# Nanobody substitutions against a Bradyrhizobium HicB-like protein

The target was a Bradyrhizobium protein containing a HicB-like antitoxin domain, and the sequence used may represent a single domain.

Target sequence: MDVTYYVALPFVIADDGLAAGEAVECLSANAAVMRAEALSRKPGCAGAVAFSRTGDPSSGDFSDAKLIRKFGEVPDDLSTL

Starting nanobody: QVQLQESGGGLVQPGGSLRLSCAASGFTFSLSIMSWVRQAPGEGREWVSFILLAGGHKYYADSVKGRFTIARDNVKNTLYLLMDSLKSDDTAVYYCAKRSLLARAGEPYYWGQGTQVTVSS

The site spanned the target's strands and neighbouring loops and helix. It offered nonpolar surface at Y5, V7, F51, F62, L78 and L81, alongside charges at E25, R53 and D64. Numbering is sequential along each chain and follows no antibody scheme.

All structures and outcomes came from computational prediction, and none was measured in an experiment. A script chose the substitutions, and each design was compared with the parent, meaning the best design up to that point.

## Design 1: G55N

G55N in CDR2 was predicted to be harmful. The glycine had made no consistent target contact, and the variant could not be placed reliably, so contacts did not explain the result. The starting nanobody remained the parent.

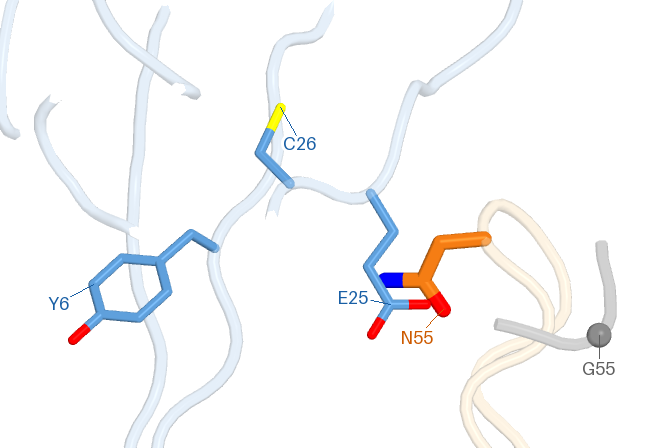
G55N overlaid on the parent's pose near target Y6, E25 and C26, with the old side chain gray, the new one orange and target residues blue. Dashes in these pictures mark polar contacts in a single prediction; a bond that most other predictions lack is treated as absent in the text.

## Design 2: A105S

A105S in CDR3 was predicted to be harmless, but brought no gain and was not kept. Serine preserved the backbone hydrogen bond to target D64 and the contact with S63. It traded packing against D64 for another hydrogen bond, apparently an even exchange.

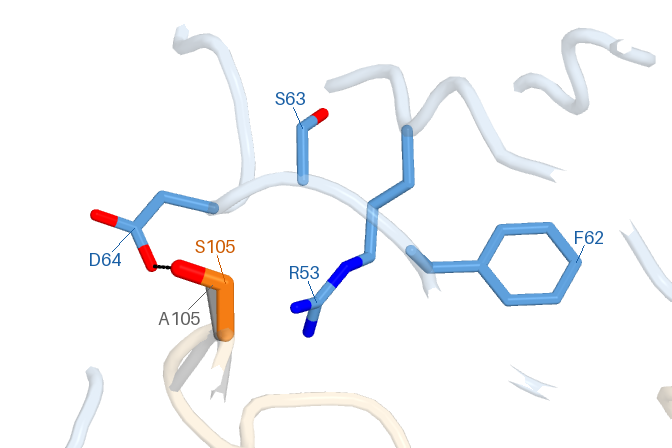
A105S with target R53, F62, S63 and D64.

## Design 3: L52F+R99G

L52F+R99G made binding much less likely, by the model, and was dropped. In the parent, CDR2 L52 lay against target Y5 and E25, while CDR3 R99 sat near the like-charged target R53. The variant had no dependable pose, and the two effects could not be separated.

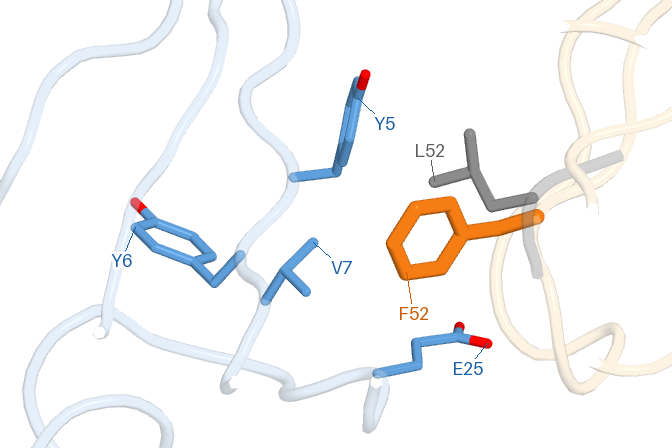
L52F with target Y5, Y6, V7 and E25.

## Design 4: H57R

The model judged H57R in CDR2 harmful, so the parent stood. Histidine had rested against target E25 and hydrogen-bonded to it through both backbone and side chain. Arginine might seem a natural partner for glutamate, but no reliable pose emerged to support that pairing.

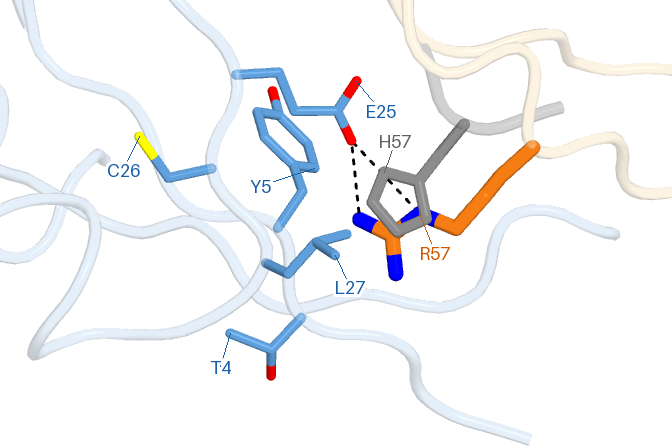
H57R with target T4, Y5, E25, C26 and L27.

## Design 5: I33M+A54L

I33M+A54L was predicted to be helpful and became the parent. In CDR1, methionine contacted target Y5 as isoleucine had, while CDR2 position 54 made no lasting contact before or after. The contacts explained neither the gain nor which substitution supplied it.

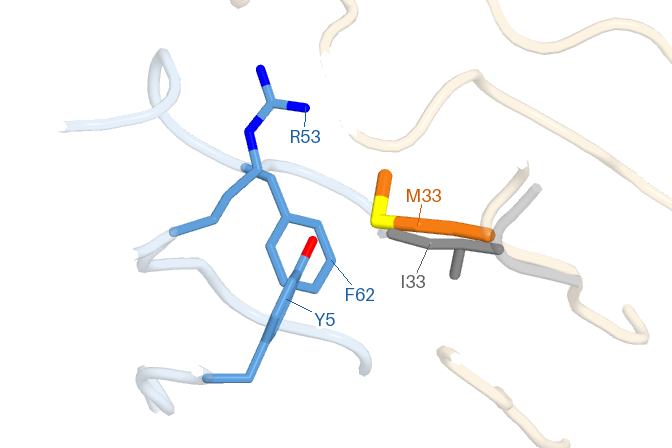
I33M with target Y5, R53 and F62.

## Design 6: Y109W

With Y109W in CDR3, the nanobody was more likely to bind, by the model, and the substitution was kept. Tryptophan retained tyrosine's packing against target G60 and the hydrogen bond to its backbone, and also reached target F62. The larger ring probably covered this aromatic patch better. Nearby, binder F50 gained contact with target Y5 as binder M33 lost it.

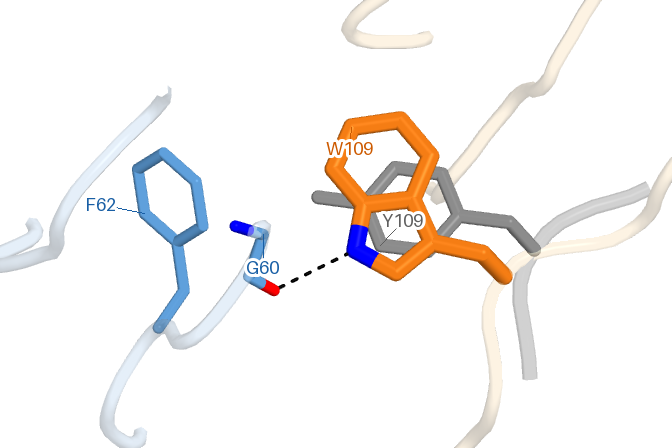
Y109W with target G60 and F62.

## Design 7: T28I

T28I in CDR1 left predicted binding about the same and was not retained. Neither threonine nor isoleucine engaged the target consistently in this parent.

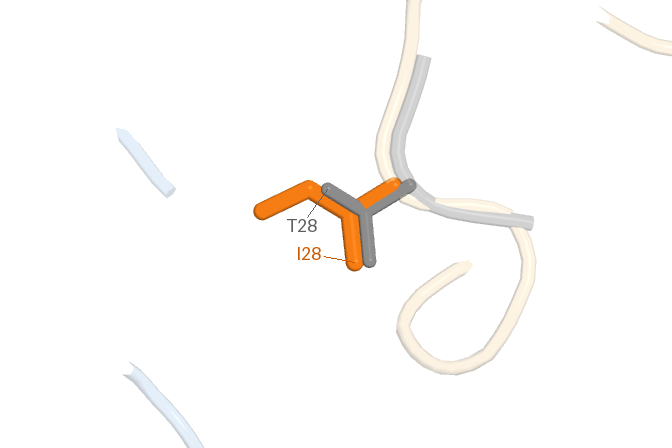
T28I, with no target residue near enough to draw.

## Design 8: R104H

R104H in CDR3 was predicted to be harmless, and the parent was unchanged. Arginine had only grazed target R53, D64, D77 and S79. Histidine settled against S79 and hydrogen-bonded to it, without evident benefit.

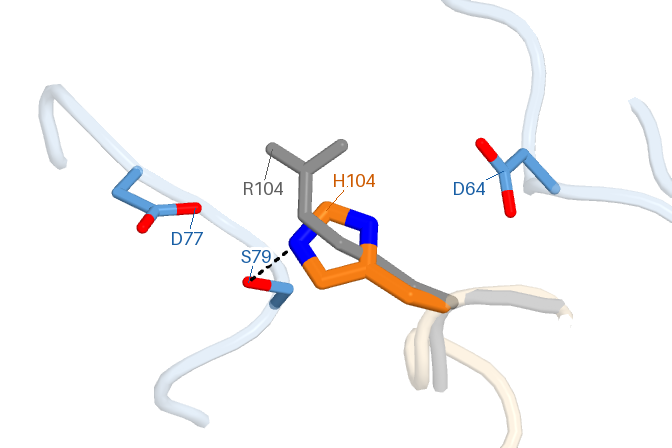
R104H with target D64, D77 and S79.

## Design 9: L52V

L52V was predicted to be very harmful and was rejected. Valine still touched target Y5 and E25, but its surroundings shifted: binder F50 and H57 lost contact with Y5, while binder M33 and L101 gained it. Binder R99 also lost a hydrogen bond to the target F62 backbone. The shorter, beta-branched side chain may have supported the packing around Y5 poorly.

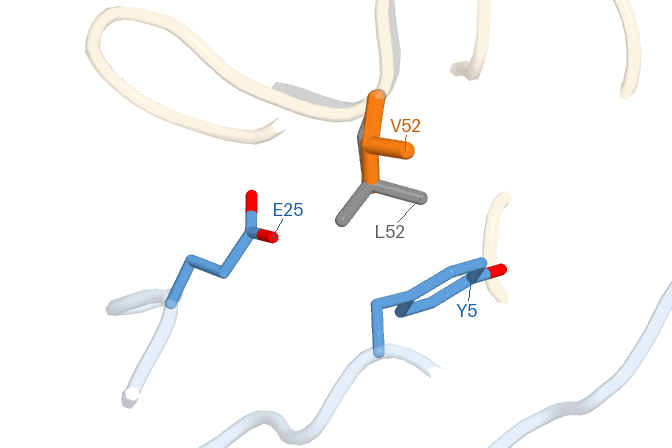
L52V with target Y5 and E25.

## Design 10: M33V+H57M

By the model, M33V+H57M was less likely to bind, and neither substitution was kept. Binder M33 had contacted target F62, whereas valine only brushed target Y5. Binder position 57 gave up its Y5 contact and its backbone hydrogen bond to target E25, meeting target V3 instead. New backbone bonds from binder L53 and L54 to E25 apparently did not compensate.

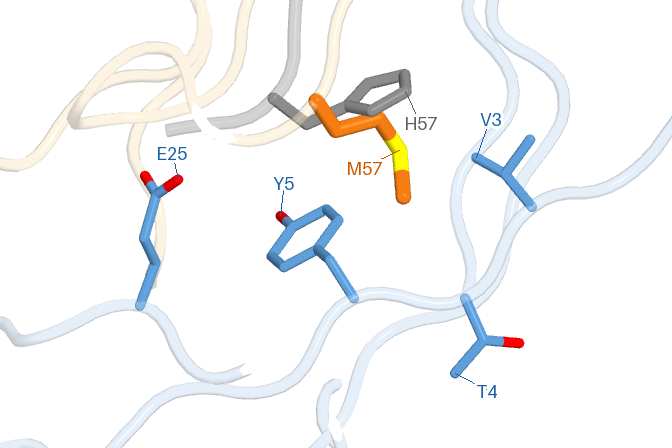
H57M with target V3, T4, Y5 and E25.

## Design 11: R99Q

R99Q was predicted to be helpful and was carried forward. Arginine had hydrogen-bonded to the target F62 backbone but held a positive charge near target R53. Neutral glutamine hydrogen-bonded to R53 itself, plausibly turning repulsion into attraction. The binder S100 backbone also gained a bond to R53, while binder A103 switched its backbone bond from R53 to the backbone of target A65.

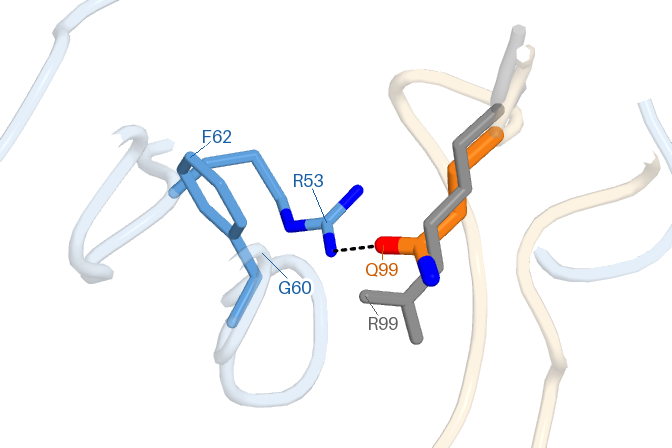
R99Q with target R53, G60 and F62.

## Design 12: Q99T+A105P

Q99T+A105P was much less likely to bind, by the model, and was discarded. The shorter threonine lost glutamine's hydrogen bond to target R53. Proline, which has no backbone NH, touched target D64 without alanine's backbone bond, and the bond between binder A103 and target A65 disappeared too. Either substitution could have disrupted this CDR3 network.

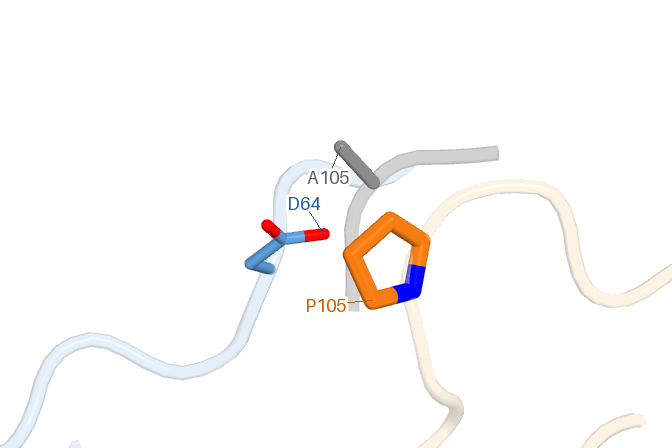
A105P with target D64.

## Design 13: T28I+G55N

T28I+G55N made binding more likely, by the model, and gave the next parent. Both positions had lacked stable contacts. Now I28 met target L81, and N55 lay against target E25 and hydrogen-bonded to it. Binder L54 took over contacts with target V7 and A23 from binder L53, and with E25 from binder L52.

Singly, in earlier parents, T28I had been predicted harmless and G55N harmful. The benefit may therefore have depended on their pairing, on intervening substitutions such as A54L, or on both.

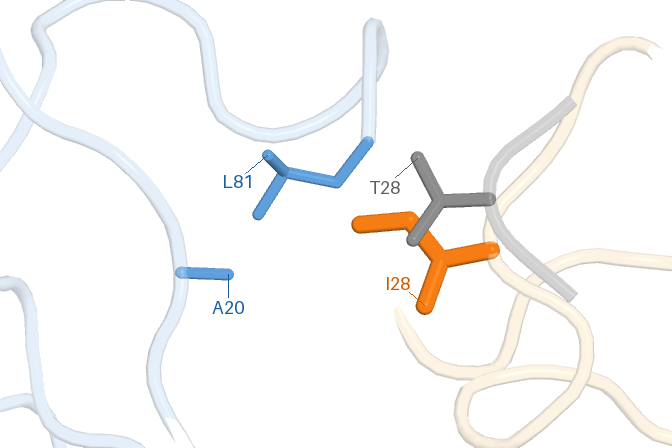
T28I with target A20 and L81.

## Design 14: L52F

On its own, L52F was predicted to be harmless, though it was not adopted. Phenylalanine contacted target Y5 as leucine had. Binder G106 gained a backbone bond to target D64, while binder N55 lost its bond to target E25 and binder L101 its packing against target R53. This cast suspicion on R99G in design 3, although the parents differed.

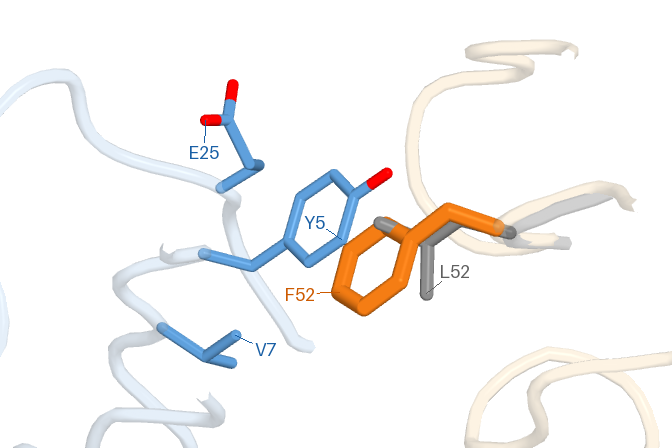
L52F with target Y5, V7 and E25.

## Design 15: L52D+R104H

The model found L52D+R104H very harmful, and the parent stood. Binder L52 had contacted target Y5, and binder R104 target D64 and A65, but the variant could not be positioned with confidence. Since R104H had earlier been tolerated, the likelier cause was a charged aspartate in the nonpolar packing around Y5.

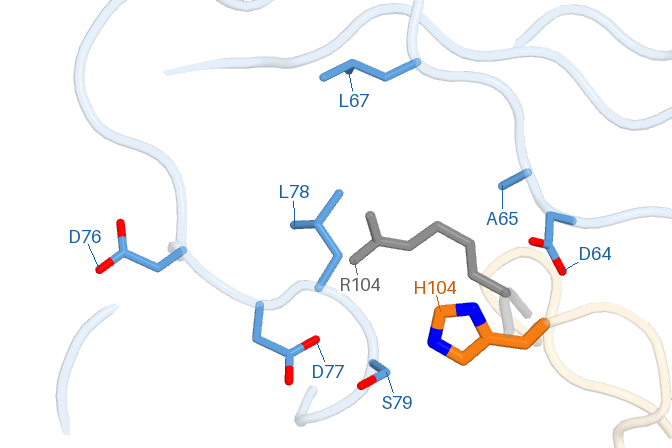
R104H with target D64, A65, L67, D76, D77, L78 and S79.

## Design 16: F50W+A103E

F50W+A103E left the nanobody far less likely to bind, by the model, and was set aside. In CDR2, tryptophan kept contact with target P57 and F62 but exchanged Y5 for V3. In CDR3, the backbone bond from position 103 moved from target A65 to R53. Binder I28 also lost target L81, and binder H57 stopped packing against Y5. Added bulk, added charge or both may have displaced the interface.

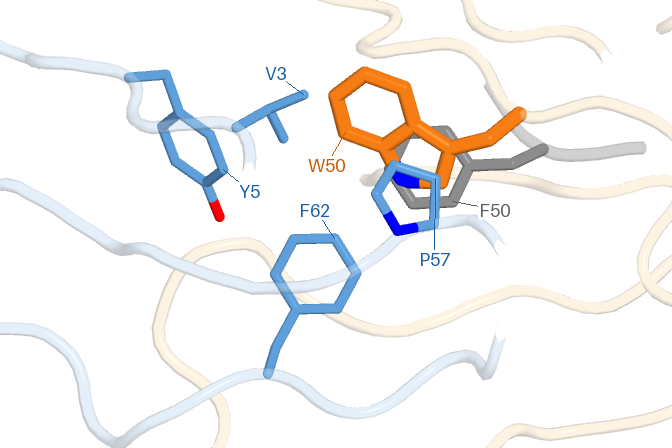
F50W with target V3, Y5, P57 and F62.

## The resulting nanobody

Design 13 was the best overall, carrying T28I+I33M+A54L+G55N+R99Q+Y109W. By the model, it was far more likely to bind than the starting nanobody, and its interface was predicted with confidence.

Final sequence: QVQLQESGGGLVQPGGSLRLSCAASGFIFSLSMMSWVRQAPGEGREWVSFILLLNGHKYYADSVKGRFTIARDNVKNTLYLLMDSLKSDDTAVYYCAKQSLLARAGEPWYWGQGTQVTVSS

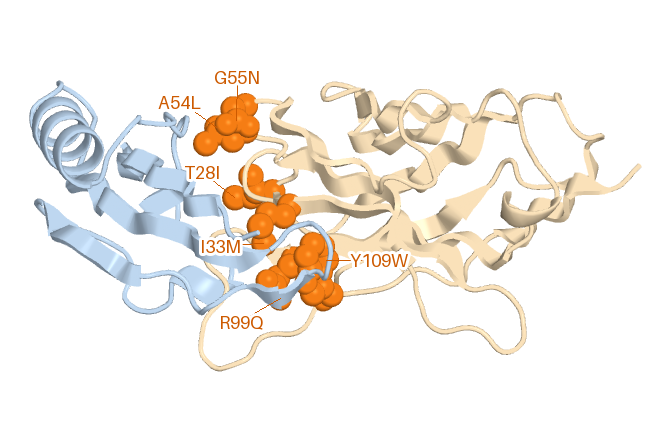
The final complex, with the target pale blue, the binder pale orange and side chains that differ from the start as orange spheres.

## What this target wants from a binder

The predictions favored nonpolar and aromatic cover over target Y5 and F62, supplied by binder M33, F50, L52, H57 and W109. Position 52 accepted leucine or, in a later parent, phenylalanine, and position 109 preferred tryptophan to tyrosine.

Beside target R53, they favored a neutral hydrogen-bonding glutamine at binder position 99, with CDR3 backbone bonds to target R53, D64 and A65. Binder L101 and L102 covered target F51, and L102 also reached target L78 and L81. Binder I28 near target L81, and binder L54 and N55 near target E25, added contacts, but like M33 were favored only in combinations.

The predictions argued against valine at binder position 52 and arginine at 57 or 99. Paired substitutions, which are less conclusive, also cautioned against aspartate at 52, short side chains at 99, proline at 105, M33V+H57M and F50W+A103E.